Mutations in a minibinder directed at an archaeal ABM domain-containing protein

The surface covered by the binder consisted of a helix, a short loop and an exposed strand edge of the ABM domain-containing protein from Candidatus Lokiarchaeota archaeon. The binder was a miniprotein of 82 residues. All structures and their effects on binding were predicted by computation, not measured.

Target sequence: MVYIVIESIVPHDKAAESGKKWLEVTKKFPPDRSISKRIFVAIRPSSRGMISLGVWEVKDGKEKAALIRMNESMLMFTEIPGYKYSIKTFLSSVEAMGIIGLKPPED

Starting binder sequence: ESAREIAKEIADHSIEKLKEKGYEVVERTETTTTTNKRETGTVAILFKDPDGNTLNIVVEADEDGSDITIKASGSAAIEESQ

The two are predicted to dock like this:
């Protein structure tokens, strides 16, 4: 099981435009639970711009499909000047610790 | 399918979609780096839109596809003074 983490930043004077774009992107790329599940999306206003952080849990065997779909959706934001994003894959703590024969701490 | 092949596929898909939006590919670079017997494949693409704004996309993947990163950043065109 893999997580995909998307981080973005947009200049403050483009924040409203990016919000409207997000609605447009969601219509074109609606949630697809056969591939992934959105865990959360969080927004932080900062001195550098509006920062967003999104985390998705990806179904086993769907990692490439999820990356391609998510990157295609994020490409729609690049027409907004100054928009930046990154997409990264993460192992779960159970999977990462399991590689070295350990278990993560209990909650 | 190797991580370099996955990175190339993502990069090629990005090029296709951005060309549909009027971007041109200015430069495409593929590199392979080996550190501690692990390979990392990188595809870096520089785009320019019709207004001269740039967009840089970098896709990195390790040899087994367990660590994939896509980064995109744009810059405004160089402004001419009046």
């Amino acid at each position: 099981m893999v997580y995909i983490v998307i981080e973005s930043i947009v200049p403050h004077d483009k924040a409203a435009e990016s919000g409207k774009k997000w609605l447009e992107v969601t219509k074109k790329f609606p949630p697809d639970r056969s591939i992934s599940k959105r865990i959360f999306v969080a927004i932080r206003p900062s001195s550098r711009g509006m920062i967003s952080l999104g985390v998705w849990e990806v179904k086993d065997g769907k990692e490439k499909a999820a990356l391609i779909r998510m990157n295609e959706s994020m490409l729609m934001f690049t027409e907004i000047p100054g928009y930046k994003y990154s997409i990264k894959t993460f192992l779960s703590s159970v999977e990462a610790m399991g590689i070295i024969g350990l278990k993560p701490p209990e909650d | 399918e190797s991580a370099r092949e996955i990175a190339k596929e993502i990069a090629d898909h990005s090029i296709e979609k951005l060309k549909e939006k009027g971007y041109e590919v200015v430069e495409r670079t593929e590199t392979t780096t080996t550190t501690n017997k692990r390979e990392t494949g990188t595809v870096a693409i520089l785009f320019k839109d019709p207004d001269g704004n740039t967009l840089n996309i970098v896709v990195e993947a390790d040899e087994d596809g367990s660590d994939i990163t896509i980064k995109a950043s744009g810059s405004a065109a160089i402004e001419e003074s009046q």

In the starting design, the binder's first helix lay along the target helix from Lys64 to Leu75, and its third strand met target Thr78. Its fourth strand paired with the target strand through backbone hydrogen bonds to Tyr85, Ile87 and Thr89. Each variant was made from, and compared with, the best design so far, termed the template.

(1) The change of leucine 55 to valine, in the third strand, was predicted to help binding greatly. Both side chains rested against target Thr78. Binder Gly74 gained a backbone hydrogen bond with target Tyr83 and binder Lys71 reached target Ser86, while binder Ser66 lost its bond to target Thr89. The shorter, strand-favoring valine may have let the paired strands settle together. This variant became the template.

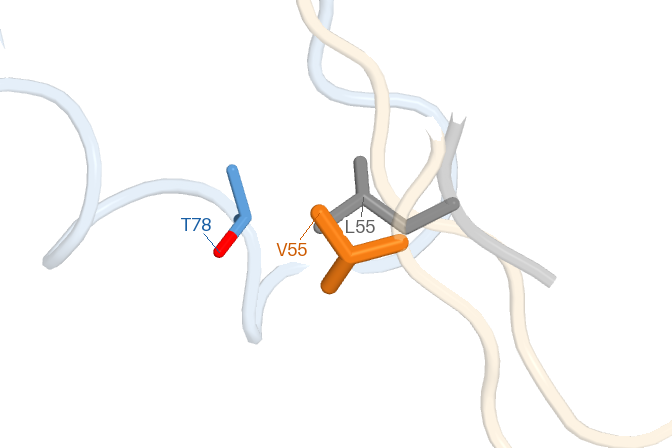
Leucine 55 to valine beside target Thr78, with the old side chain in gray, the new one in orange and the target in blue. The close-ups each come from a single predicted structure, whose polar contacts are dashed; the description keeps to bonds found in a majority of the models.

(2) Leucine 18 to asparagine, isoleucine 70 to methionine and alanine 72 to phenylalanine were together a large predicted loss for binding. In the template, helical Leu18 had touched target Leu75, while Ile70 and Ala72 had paired with the target strand. The variant could not be placed reliably, so its contacts were unknown. Lost hydrophobic contact or crowding along the strand were both plausible causes.

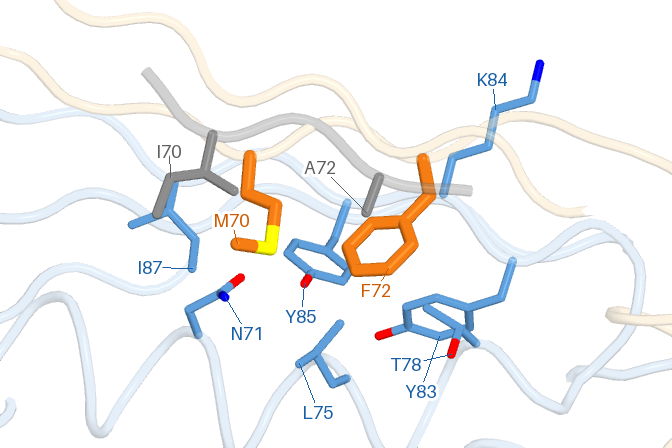
Isoleucine 70 to methionine and alanine 72 to phenylalanine, overlaid on the template's pose near target Asn71, Leu75, Tyr85 and Ile87.

(3) For isoleucine 10 to phenylalanine, in the helix, the computed binding outlook was negative. The ring kept isoleucine's contact with target Leu67 and added target Ile68. However, binder Glu1 lost its salt bridge to target Lys64, and binder Glu9 and Ile70 parted from target Ile68 and Ile87, respectively. The new side chain probably fitted less well between the helices.

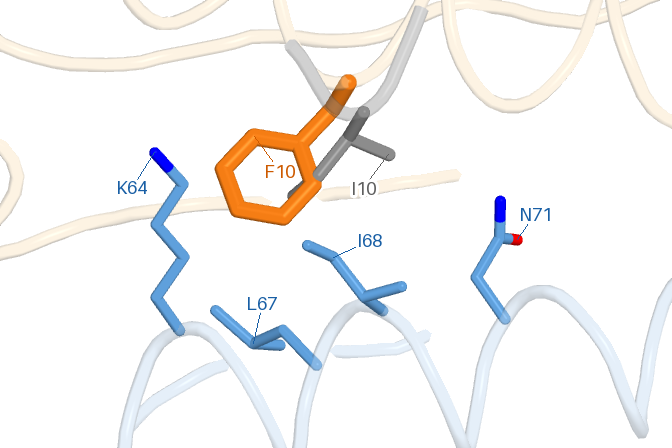
Isoleucine 10 to phenylalanine among target Lys64, Leu67, Ile68 and Asn71.

(4) The binder was modified through glutamate 1 to tyrosine, valine 55 to serine and threonine 69 to glutamate, and its predicted affinity fell sharply. Glu69, in the fourth strand, formed a salt bridge with target Lys88, but the terminal Tyr1 gave up the bridge to target Lys64, and Ser55 no longer held target Thr78. A backbone bond to target Gly82 also disappeared. The three effects could not be separated.

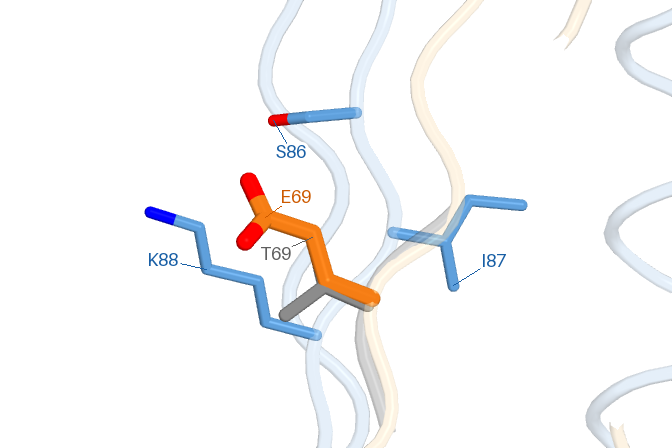
Threonine 69 to glutamate opposite target Ser86, Ile87 and Lys88.

(5) The variant with isoleucine 6 to methionine, isoleucine 10 to leucine and lysine 71 to serine behaved in the model as a compromised binder. In the helix, Met6 still met target Lys64, and Leu10, like phenylalanine before it, touched target Ile68 as well as Leu67. Ser71 only grazed target Ser86, against which the lysine had lain. Either the altered helix packing or the shortened strand residue could have contributed.

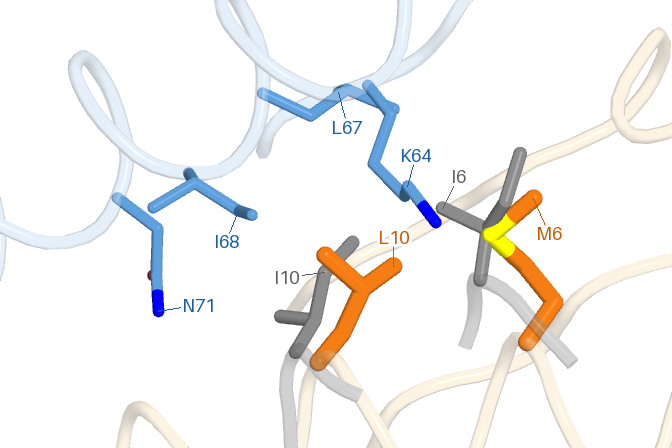
Isoleucine 10 to leucine and isoleucine 6 to methionine facing target Lys64, Leu67, Ile68 and Asn71.

(6) The change of lysine 17 to leucine, in the helix, was predicted to be neutral for binding. Leucine stayed against target Glu72 but could not form lysine's salt bridge with it, and binder Leu18 lost contact with target Leu75. The bridge thus appeared dispensable, as exposed ion pairs often are.

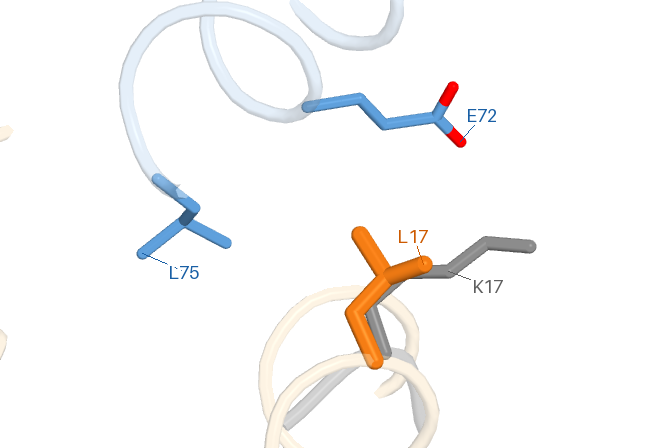
Lysine 17 to leucine near target Glu72 and Leu75.

(7) Isoleucine 6 to leucine was computed to be binding-neutral. Both isomers lay against target Lys64. Binder Glu9 lost its contact with target Ile68, as in variants 3 and 5, which suggested that this loss alone had not caused their decline.

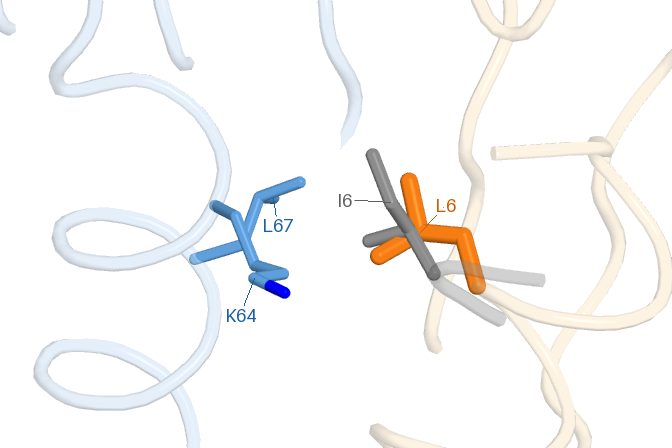
Isoleucine 6 to leucine beside target Lys64 and Leu67.

(8) For leucine 18 to methionine, the predicted binding outlook was neutral. Methionine preserved the contact with target Leu75, and a flexible hydrophobic side chain of similar volume apparently served as well as the original.

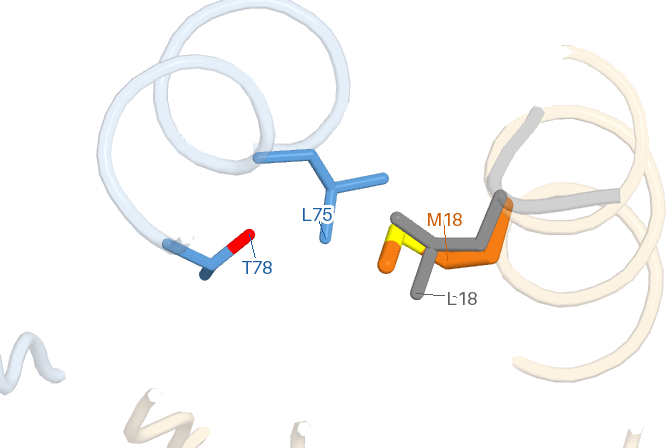
Leucine 18 to methionine near target Leu75 and Thr78.

(9) When the binder was modified through lysine 37 to glycine, its modelled affinity held steady. This loop position made no lasting contact with the target in either form, which probably explained the tolerance.

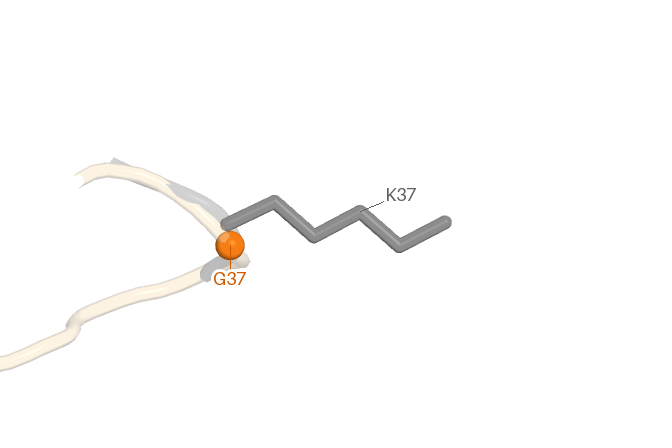
Lysine 37 to glycine, with no target residue near enough to be shown.

(10) The variant with glutamate 9 to lysine behaved as a weaker binder in the prediction. This helical glutamate had touched target Lys64 and Ile68 and formed a salt bridge with the former. Lysine lost these contacts and put a positive charge beside target Lys64, presumably turning attraction into repulsion.

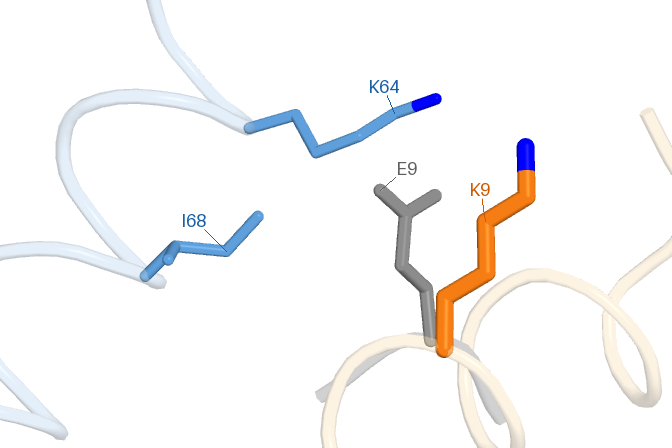
Glutamate 9 to lysine opposite target Lys64 and Ile68.

(11) The change of valine 55 to lysine was predicted to hurt binding severely. Lysine still touched target Thr78 and even hydrogen-bonded to its backbone. Despite some new contacts elsewhere, binder Leu18 and Lys71 came away from target Leu75 and Ser86, and binder Gly74 lost its backbone bond with target Gly82. The long, charged side chain seemed to disturb the close fit that valine allowed.

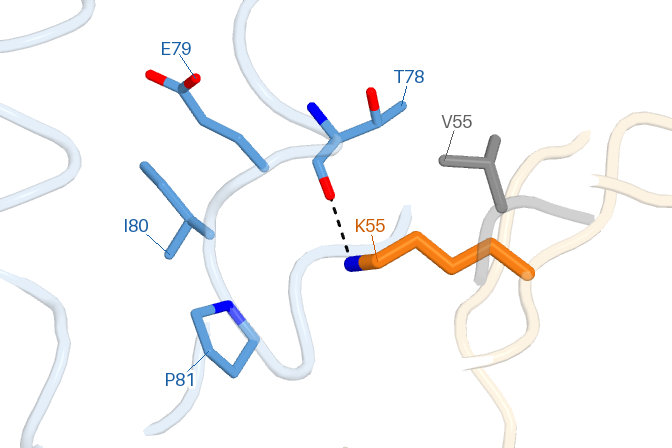
Valine 55 to lysine beside target Thr78, Glu79, Ile80 and Pro81.

(12) Glycine 74 to alanine, in the fourth strand, was a predicted gain for binding. The backbone bonds with target Gly82 and Tyr83 persisted, and the added methyl group reached target Thr78, although binder Lys71 left target Ser86. Alanine may have filled a small gap while making the strand less flexible. This variant, carrying Val55 and Ala74, became the template.

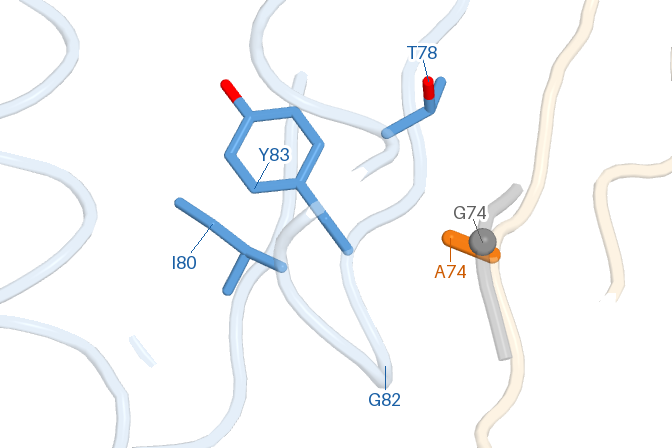
Glycine 74 to alanine among target Thr78, Ile80, Gly82 and Tyr83.

(13) For asparagine 53 to glutamine, isoleucine 68 to valine and serine 73 to glutamate, the computed binding outlook was neutral. Gln53, in the third strand, newly brushed target Glu79 and Pro81. In the fourth strand, Val68 kept the contact with target Leu67 and the bonds to target Thr89, while Glu73 lay against target Lys84 as serine had. Binder Ser66 regained its bond to target Thr89 without evident benefit.

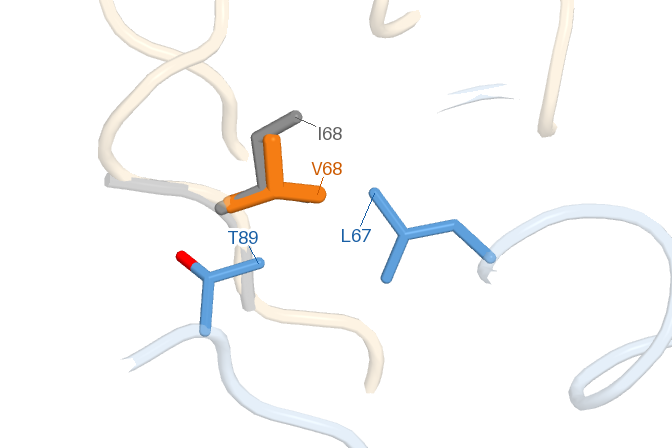
Isoleucine 68 to valine beside target Leu67 and Thr89.

(14) The binder was altered through lysine 17 to histidine, valine 55 to asparagine and aspartate 67 to serine, and its expected affinity dropped steeply. Position 17 shifted from target Glu72 to Leu75, and position 67, in the fourth strand, remained in marginal contact with target Thr89. Asn55 scarcely reached target Thr78. Earlier results made position 55 the likeliest cause, although this mutation was not tested alone.

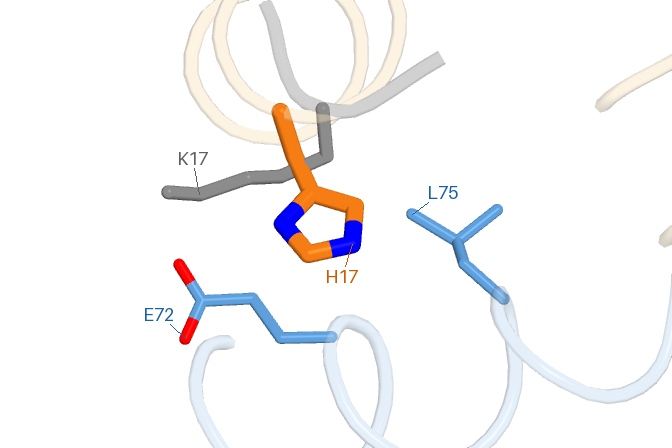
Lysine 17 to histidine near target Glu72 and Leu75.

(15) The variant with threonine 35 to arginine, asparagine 53 to glutamine and isoleucine 68 to valine was modelled as a binder equivalent to the template. Position 35, in the first strand, had no stable target contact before or after. Gln53 and Val68 reproduced their contacts from variant 13, again with no net effect.

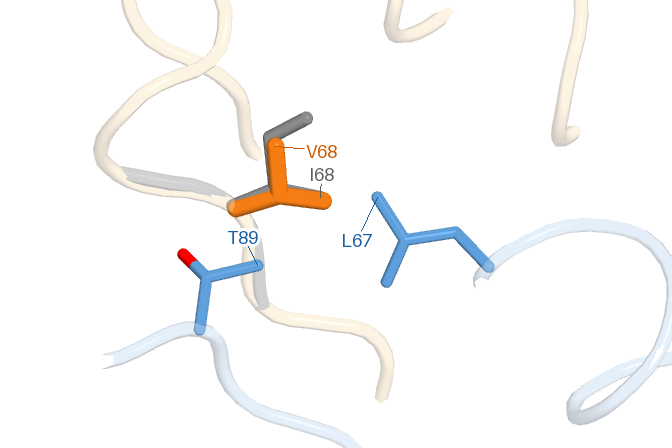
Isoleucine 68 to valine with target Leu67 and Thr89.

(16) The change of leucine 18 to phenylalanine was predicted to hurt binding. The ring retained target Leu75 and also touched target Thr78, so the contacts did not explain the decline. Since methionine had been tolerated, the rigid ring may have been too bulky for the site.

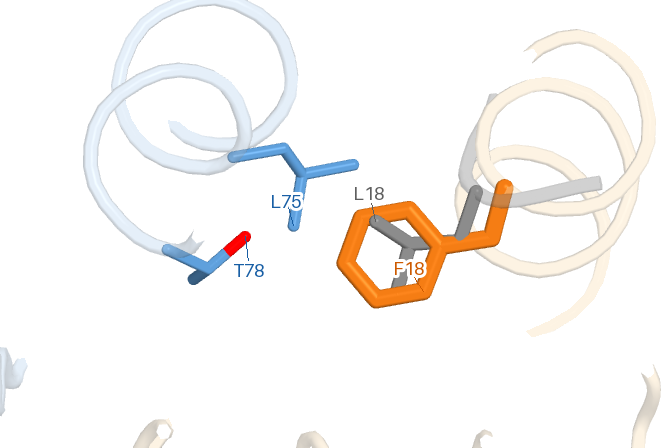
Leucine 18 to phenylalanine beside target Leu75 and Thr78.

(17) Lysine 17 to threonine, aspartate 67 to alanine and isoleucine 68 to valine were together a computed gain for binding. Thr17 exchanged the salt bridge with target Glu72 for contact with the hydrophobic Leu75. Ala67, like the aspartate, only skimmed target Thr89, and Val68 kept the contacts of isoleucine. Val68 had appeared in two neutral variants, which pointed toward Thr17 or Ala67, but neither was isolated. This variant became the template.

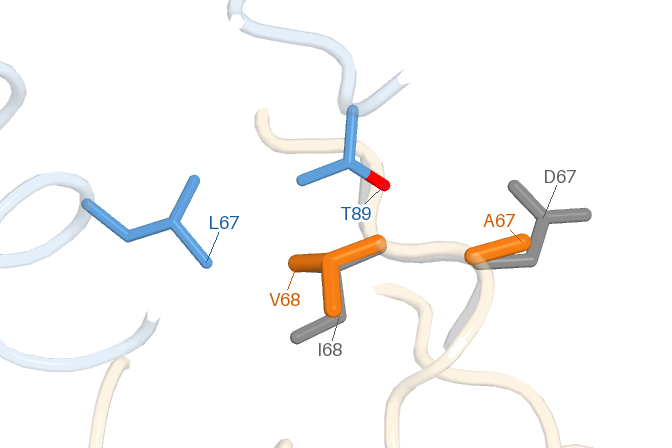
Isoleucine 68 to valine and aspartate 67 to alanine near target Leu67 and Thr89.

(18) For serine 73 to glutamate, the predicted binding outlook was neutral. Both residues lay against target Lys84, and, as in variant 13, the opposite charges formed no salt bridge. The template was retained.

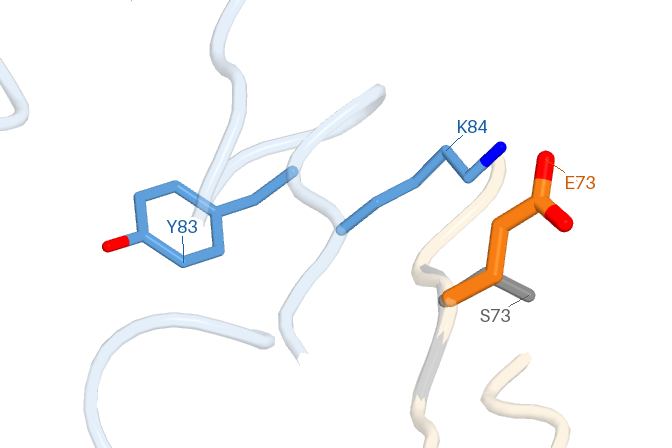
Serine 73 to glutamate opposite target Tyr83 and Lys84.

The best design was variant 17, which was predicted to bind far better than the starting design, with a confidently modelled interface. It carried lysine 17 to threonine, leucine 55 to valine, aspartate 67 to alanine, isoleucine 68 to valine and glycine 74 to alanine.

Final binder sequence: ESAREIAKEIADHSIETLKEKGYEVVERTETTTTTNKRETGTVAILFKDPDGNTVNIVVEADEDGSAVTIKASASAAIEESQ

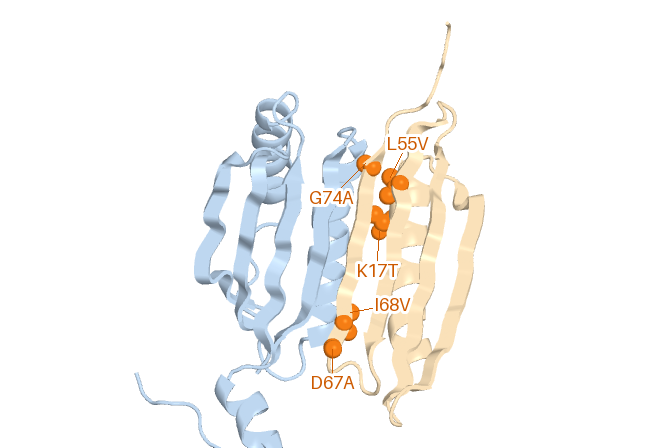
The final complex, with the target in pale blue, the binder in pale orange and the side chains that differ from the start as orange spheres.

Overall, the predictions favored a binder that paired its strand with the target's from Gly82 to Thr89, using the backbone of binder positions 68, 70, 72 and 74. The clearest preference was for compact hydrophobic side chains around target Thr78, namely valine at binder position 55 and alanine at 74. Isoleucine or valine suited position 68, against target Leu67, while Ile70 and Ala72 were retained. Along the binder helix, the predictions favored an acidic residue at 9 facing target Lys64, isoleucine at 10, and leucine or methionine at 18 against target Leu75. Position 17 needed no charge, and threonine there also met target Leu75.

The predictions disfavored lysine at binder positions 9 and 55 and phenylalanine at 10 and 18. Smaller polar residues at 55, and the combination of a polar residue at 18 with longer side chains at 70 and 72, also fared badly, although only in variants with several mutations. An added contact or salt bridge was no assurance of better predicted binding, particularly when existing packing or strand pairing was lost with it.